# Substitutions in a nanobody against the isochorismatase family protein yecD

A glutamate in a loop, approached by framework and CDR side chains alike, was the most distinctive residue of this nanobody's site on the isochorismatase family protein yecD from Actinomycetes. All structures and binding outcomes described here were computed, not measured.

Target sequence: MPDSPSPRSTGGETALVVIDVQHSYFEHPALAAHQAELTAAVVELLRAAHEAGRPVFLVRTEHARDRSTWTLNMLADGEGFAFPGTRQAALLDGVAAAAPDAVEVVKTRDSAFHGTGLAAELRGRGVDRLLLCGVSTHSCIVETATAAFALDFHAAIATDAIASEEPALAAAMLDFLRAEMRQPLLGQDEALTLLRTGLVPDRG

Starting nanobody: QLQLVESGGGLVQAGGSMRLSCAASRNTIDYYMGWHRQAPGKQRELVAKIYRGENDYADSVKGRFTISRDNTKNTVYLQMNSLKVEDTAVYYCAAELMMRTKKYWGQGTQVTVSS

Predicted complex (target, then binder):
């Protein structure tokens, strides 16, 4: 065969997965301080994914008022959040408008895969690579990335489109993903290139 | 480290009033401040919460309890009126910057409402 697939291609489709870009998380001052720049970076990724025809998934955390979805710490504390129809549960305004055709996923745990249809939706579209963005880096992003690894998805992290209220912890956990799971940490231009071409930058 | 100390609990007759105070060891203006309670044999529940002038209350206490704060004293208050026997519980002050982040708790103050 004269033409082989590029060694930088996985052969499957690339999806953009936007995680928890909701008002509840931006109540924290450390995240609020990054809200405008993170939203701009996420919207830019959404537009590139749309122009390239990539599947887009908007993932939201949403809990039932009756405690049926609450995590062990929420039950111990006696307090939930992000209830249906509340501002806390709503996506930030710029995000929803930029993703009119996105698949919406509602989750109640840190990983976007846990107890959701995300894996089936991705596989049904021939997706084998994810680009992850959103909040918080050290929790929902990392938990989703590690679950993706365990489910045999390639995952890349859009480092200009993530944020954490625990930056030292986030940095350590990103190092873990890169070093042990070989998940690329992509700056904005590299992330845009992945969405446009389906190819991860060659780093030698 | 943020430390929280509750005061003002005790014994009160049904229909009476009581005010709880929660003194913080430092400025809490960026924190959600709240009161939770736990009655014997029951799950802990949020009673009232305040963030930058927005207040929220459990349905069971709406119209009877009022949360307020004095940022110059780093203190949060719970005014409890028209007390009922079912309000008997240990009341805890809590602080957090966002849901599911580290939550700081006081040691609790007992409120006992007798009939």
């Amino acid at each position: 065969m004269p033409d082989s697939p590029s060694p930088r291609s996985t052969g499957g489709e690339t999806a953009l997965v936007v995680i928890d870009v909701q008002h509840s998380y931006f109540e924290h001052p450390a995240l609020a301080a990054h809200q405008a720049e993170l939203t701009a970076a996420v919207v830019e990724l959404l537009r590139a994914a749309h122009e390239a025809g990539r599947p887009v998934f908007l993932v939201r955390t949403e809990h039932a008022r009756d405690r049926s979805t609450w995590t062990l710490n929420m039950l111990a504390d006696g307090e939930g959040f992000a209830f249906p129809g509340t501002r806390q549960a709503a996506l930030l305004d710029g995000v929803a408008a930029a993703a009119p055709d996105a698949v919406e996923v509602v989750k109640t745990r840190d990983s976007a895969f846990h107890g959701t249809g995300l894996a089936a939706e991705l596989r049904g579209r021939g997706v084998d690579r994810l680009l992850l963005c959103g909040v918080s880096t050290h929790s929902c992003i990392v938990e989703t990335a590690t679950a993706a690894f365990a489910l045999d998805f390639h995952a890349a992290i859009a480092t200009d489109a993530i944020a954490s209220e625990e930056p030292a912890l986030a940095a350590a956990m990103l190092d873990f993903l890169r070093a042990e799971m070989r998940q690329p940490l992509l700056g904005q231009d590299e992330a845009l290139t992945l969405l446009r071409t389906g190819l991860v930058p060659d780093r030698g | 480290q943020l430390q929280l100390v509750e005061s003002g609990g005790g014994l009160v007759q049904a229909g009476g009033s009581m005010r709880l105070s929660c003194a913080a060891s430092r400025n809490t203006i960026d924190y959600y401040m709240g009161w939770h309670r736990q009655a014997p044999g029951k799950q802990r529940e949020l009673v009232a919460k305040i963030y930058r002038g927005e207040n929220d209350y459990a349905d069971s206490v709406k119209g009877r309890f009022t949360i307020s704060r004095d940022n110059t004293k780093n203190t949060v208050y719970l005014q409890m009126n028209s007390l009922k026997v079912e309000d008997t519980a240990v009341y805890y002050c809590a602080a957090e910057l966002m849901m599911r982040t580290k939550k700081y708790w006081g040691q609790g103050t007992q409120v006992t409402v007798s009939s």

Residues are numbered sequentially along each chain, not by an antibody scheme. The glutamate, target Glu79, lay beside target Asp77, and this acidic pair faced binder residues including His36, Lys49, Glu96 and Lys103. Nearby, target Glu27, His28 and Pro29 met residues from all three CDRs. Each variant was made from the running best, initially the starting design.

## Tyr51 to Arg

With Tyr51 to Arg, the binder was expected to bind more tightly. In CDR2, both tyrosine and arginine hydrogen-bonded to the backbone of target Glu27, so the contacts alone did not explain the gain. A positive charge may simply have suited this acidic neighborhood. Arg51 was carried forward.

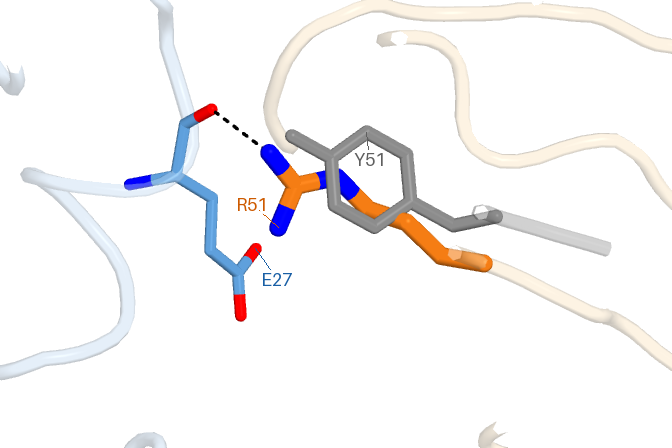
Tyr51 to Arg, with the old side chain in gray, the new one in orange and target Glu27 in blue. Only one of the repeated predictions is pictured each time, with dashes for its possible hydrogen bonds; the description keeps to bonds found in a majority of the models.

## Leu97 to Thr

The predicted consequence of Leu97 to Thr was weakened binding. This CDR3 leucine had rested against target His28 and Pro29, whereas the smaller, more polar threonine found no lasting partner. The binder shifted, losing contacts from CDR1 while gaining others from CDR2, which suggested that leucine's nonpolar bulk helped to seat it. Leu97 was retained.

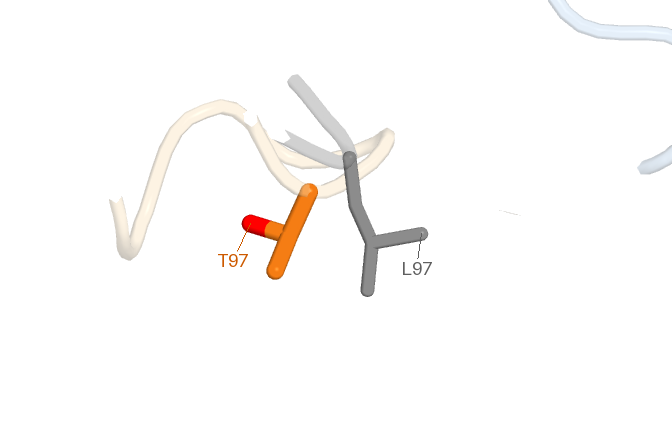
Leu97 to Thr, with the old binder laid onto the new pose and no target residue near enough to draw.

## Lys103 to Asn

With Lys103 to Asn installed, the nanobody was predicted to be a far inferior binder. The CDR3 lysine had lain against target Asp77 and formed a salt bridge with target Glu79. The variant could not be placed reliably on the target, plausibly because a short, neutral amide offered neither the reach nor the charge for this acidic pair. Lys103 stayed.

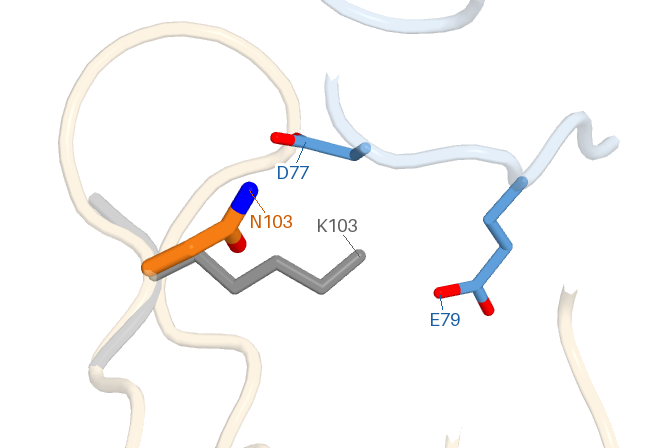
Lys103 to Asn, laid onto the earlier design's pose beside target Asp77 and Glu79.

## Lys49 to Glu

The modelled complex with the Lys49 to Glu variant held together far less tightly than that of the running best. Lys49, in CDR2, had formed a salt bridge with target Glu79, and no dependable pose emerged after the charge reversal. Repulsion between the carboxylates was a likely cause, and lysine was kept.

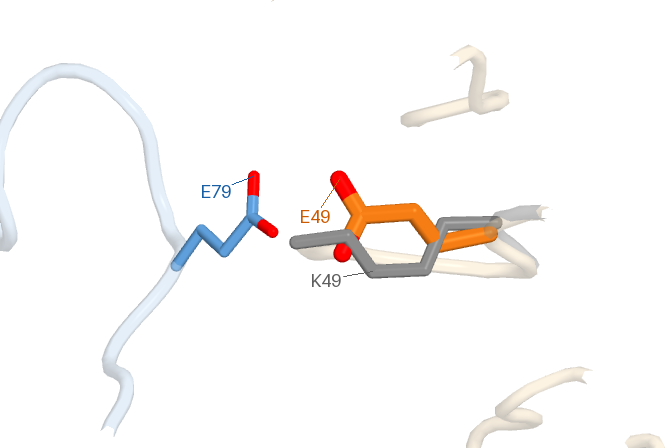
Lys49 to Glu, superimposed on the earlier design's pose beside target Glu79.

## Arg100 to His

As for Arg100 to His, the binder was predicted to bind about as well as before. Histidine preserved this CDR3 position's contact with target Phe81 but gave up the salt bridge to target Asp110, which therefore seemed dispensable. The running best was unchanged.

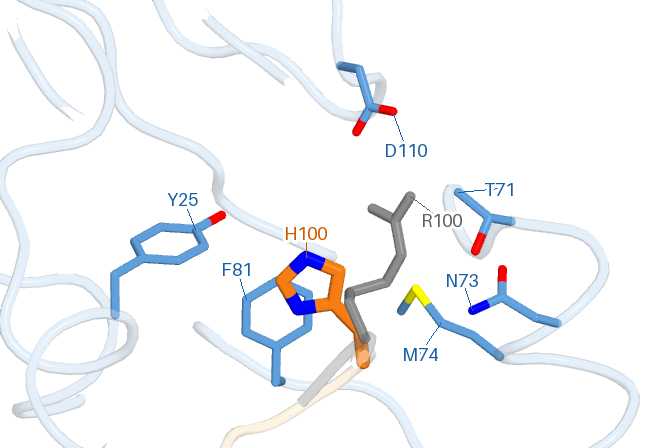
Arg100 to His among target residues including Met74, Phe81 and Asp110.

## Lys103 to Arg

Under Lys103 to Arg, the computed affinity hardly moved. Lysine had touched target Asp77 and paired with target Glu79, while arginine formed salt bridges with both. Either long, positive side chain appeared to serve, and lysine remained.

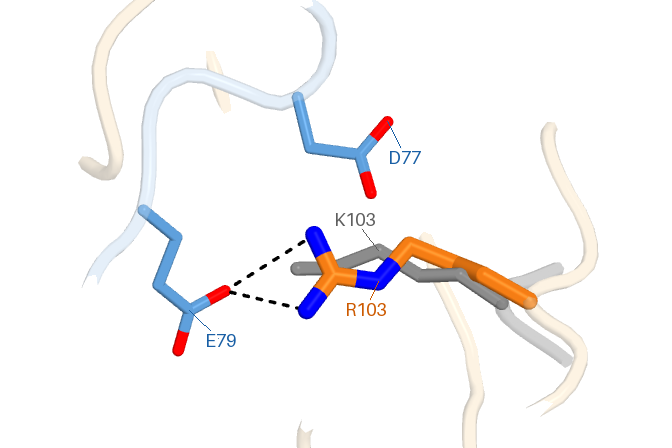
Lys103 to Arg beside target Asp77 and Glu79.

## Met99 to Pro

With Met99 to Pro, tighter binding was expected. Methionine, in CDR3, had spread across target Glu79, Gly80 and Phe81. Proline touched only Phe81, while neighboring binder Met98 gained contact with target Glu165. A more compact, less flexible residue may have let the loop settle better, even though it covered less of the target. Pro99 joined Arg51 in the running best.

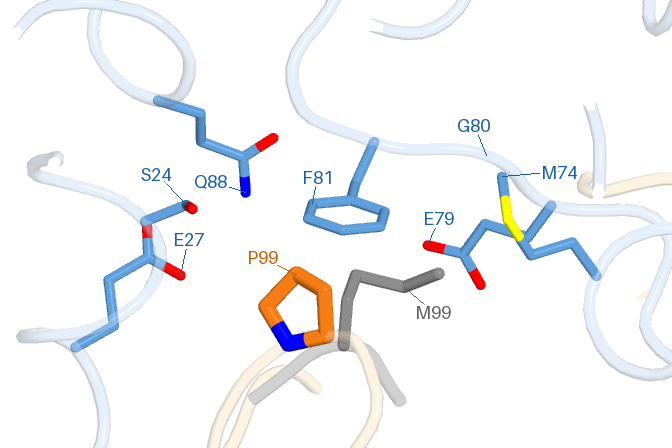
Met99 to Pro among target residues including Glu79, Gly80 and Phe81.

## Lys103 to Tyr

The computed consequence of Lys103 to Tyr was greatly weakened binding. Lysine had supplied a salt bridge to target Glu79, and the tyrosine variant had no trustworthy placement. Since a large neutral residue fared as poorly as a small one, while arginine was tolerated, charge seemed to be the deciding property. The substitution was dropped.

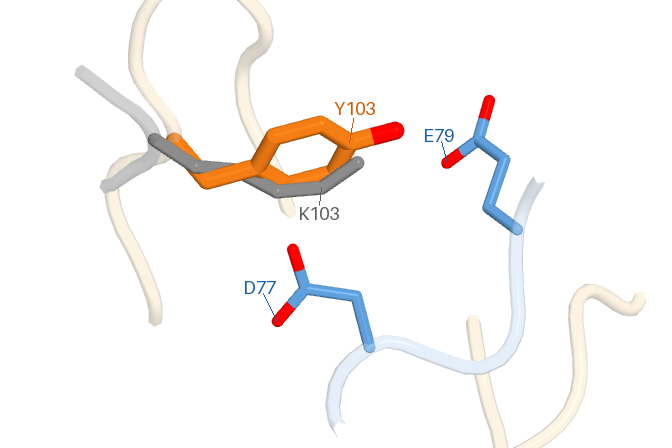
Lys103 to Tyr, laid onto the earlier design's pose near target Asp77 and Glu79.

## Arg51 to Asp

With Arg51 to Asp in place, the design was predicted to be an inferior binder. Arginine had leaned on target Glu27 and hydrogen-bonded to its backbone. Aspartate made no persistent contact, and binder Thr101 lost touch with target Glu165. The short acid probably could not reach the backbone and may have been repelled by Glu27, so Arg51 stayed.

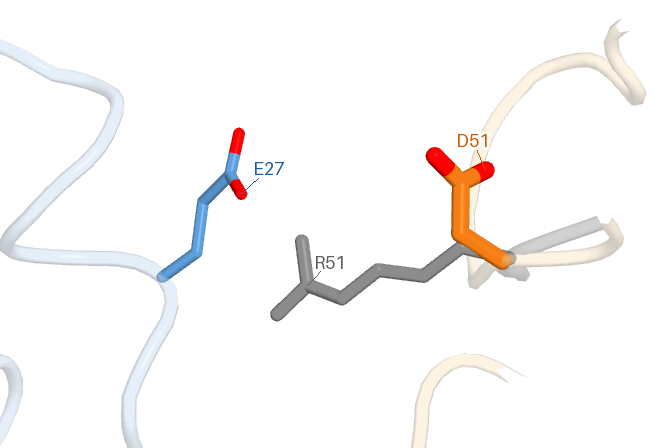
Arg51 to Asp beside target Glu27.

## Arg52 to Glu

The Arg52 to Glu variant was modelled to hold the target about as tightly as the running best. Neither side chain engaged the target steadily from this CDR2 position, which probably explained why a charge reversal was tolerated here but not one residue earlier. Binder Thr101 again lost its contact with target Glu165, this time without evident cost. Arg52 was retained.

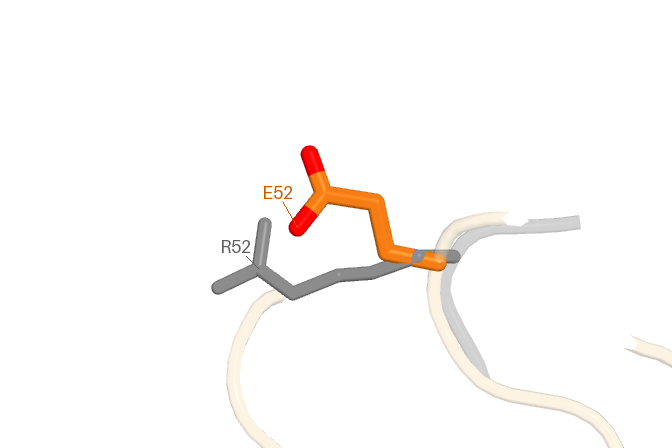
Arg52 to Glu, with no target residue close enough to be shown.

## Asp30 to Phe

As for Asp30 to Phe, the binder ended up with worse predicted binding. Both residues touched target Pro29 from CDR1, but the surroundings rearranged. Binder Tyr32 and Arg51 lost their hydrogen bonds to target Glu27, and new contacts, including a salt bridge from Arg51 to that glutamate, apparently did not compensate. The bulky ring may have fitted poorly, and Asp30 was kept.

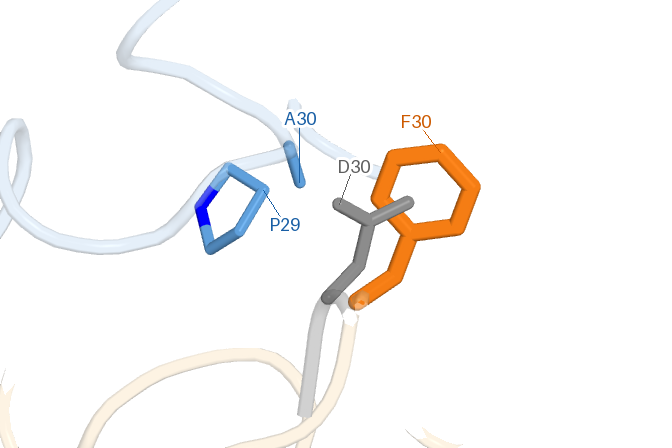
Asp30 to Phe near target Pro29 and Ala30, with the old binder laid onto the new pose.

## Arg100 to Glu

Under Arg100 to Glu, the predicted affinity stayed about level. The salt bridge to target Asp110 gave way to a hydrogen bond with target Asn73 and packing against target Met74 and Phe81, although the new carboxylate lay close to target Asp77. Binder Arg51 and Lys103 gained salt bridges to target Glu27 and Asp77, respectively. Gains and losses may have cancelled, and Arg100 remained.

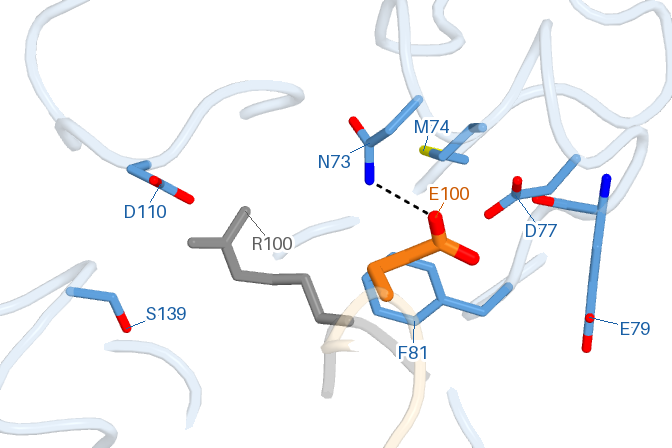
Arg100 to Glu among target residues including Asn73, Met74, Asp77, Phe81 and Asp110.

## Lys103 to Arg alongside Pro99

With Lys103 to Arg, now in the Pro99 background, the binder was expected to bind about as tightly as before. Lysine had paired with target Glu79, and arginine again bridged both Glu79 and Asp77. The added pairing brought no evident advantage, so lysine stayed.

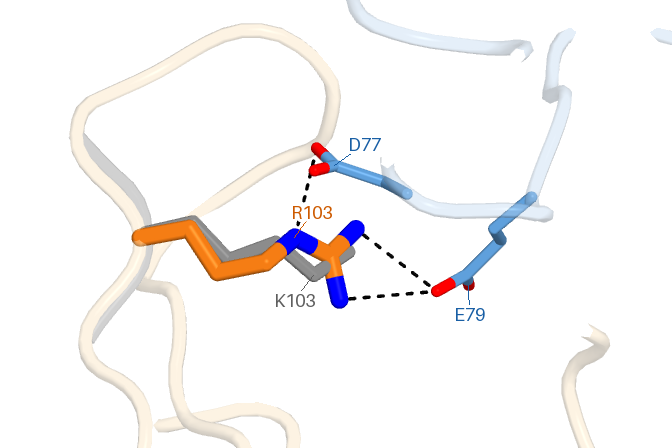
Lys103 to Arg in the Pro99 background, with target Asp77 and Glu79.

## Lys49 to Asn

The predicted consequence of Lys49 to Asn was preserved binding. A hydrogen bond to target Glu79 replaced the salt bridge, while contacts around target Phe26, Glu27 and Pro29 were reshuffled. Unlike binder position 103, position 49 thus seemed content with a neutral hydrogen-bond donor, although it had not accepted an acid. Lys49 was retained.

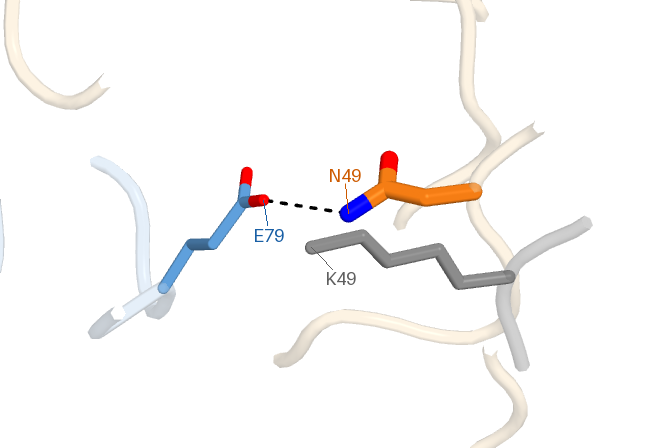
Lys49 to Asn beside target Glu79.

## Glu96 to Phe

With Glu96 to Phe installed, the nanobody was predicted to be a superior binder. The CDR3 glutamate had held its negative charge close to target Glu79. Phenylalanine instead packed against that residue, and binder Lys103 gained a salt bridge with target Asp77. Relief of repulsion and new packing may both have contributed, but this variant could not separate them. Phe96 was carried forward.

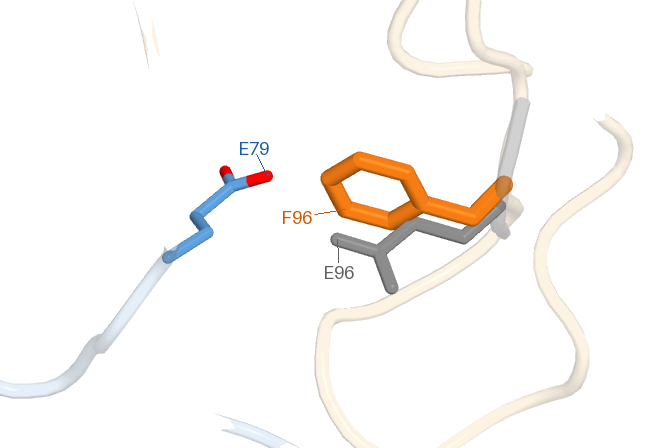
Glu96 to Phe beside target Glu79.

## Pro99 to Leu

The modelled complex with the Pro99 to Leu variant was about as tight as that of the running best. Leucine kept the contact with target Phe81 and also reached target Met74, Glu79 and Gly80. Proline's rigid ring was therefore apparently not essential, and the contacts left it unclear why methionine had done less well. Pro99 stayed.

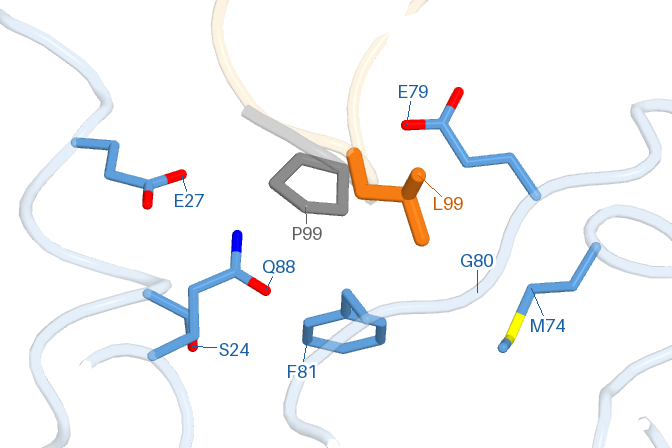
Pro99 to Leu among target residues including Met74, Glu79, Gly80 and Phe81.

## Tyr51 to Arg, Glu96 to Phe and Met99 to Pro together

The best design of the series carried these three substitutions and was predicted to bind far more tightly than the starting nanobody.

Final sequence: QLQLVESGGGLVQAGGSMRLSCAASRNTIDYYMGWHRQAPGKQRELVAKIRRGENDYADSVKGRFTISRDNTKNTVYLQMNSLKVEDTAVYYCAAFLMPRTKKYWGQGTQVTVSS

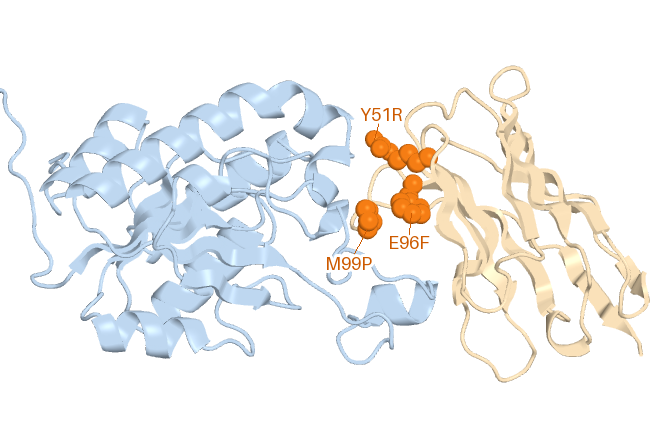
The whole final complex, with the target in pale blue, the binder in pale orange and binder Arg51, Phe96 and Pro99 as orange spheres.

The predictions chiefly favored a binder that complemented the target's acidic residues. Facing target Asp77 and Glu79, they favored lysine or arginine at binder position 103, a donor such as lysine or asparagine at 49, and phenylalanine over glutamate at 96. Along target Glu27 to Pro29, they favored arginine at binder position 51 and leucine at 97, while proline or leucine at 99 suited target Phe81. Binder Tyr32, Met98 and the framework residues His36, Arg44, Leu46 and Trp105 also lined the interface but were not varied.

Binder positions 52 and 100 tolerated even charge reversal. The choices to avoid, according to the predictions, were acids at 49, 51 and 96, a neutral residue at 103, a small polar one at 97 and a bulky aromatic one at 30.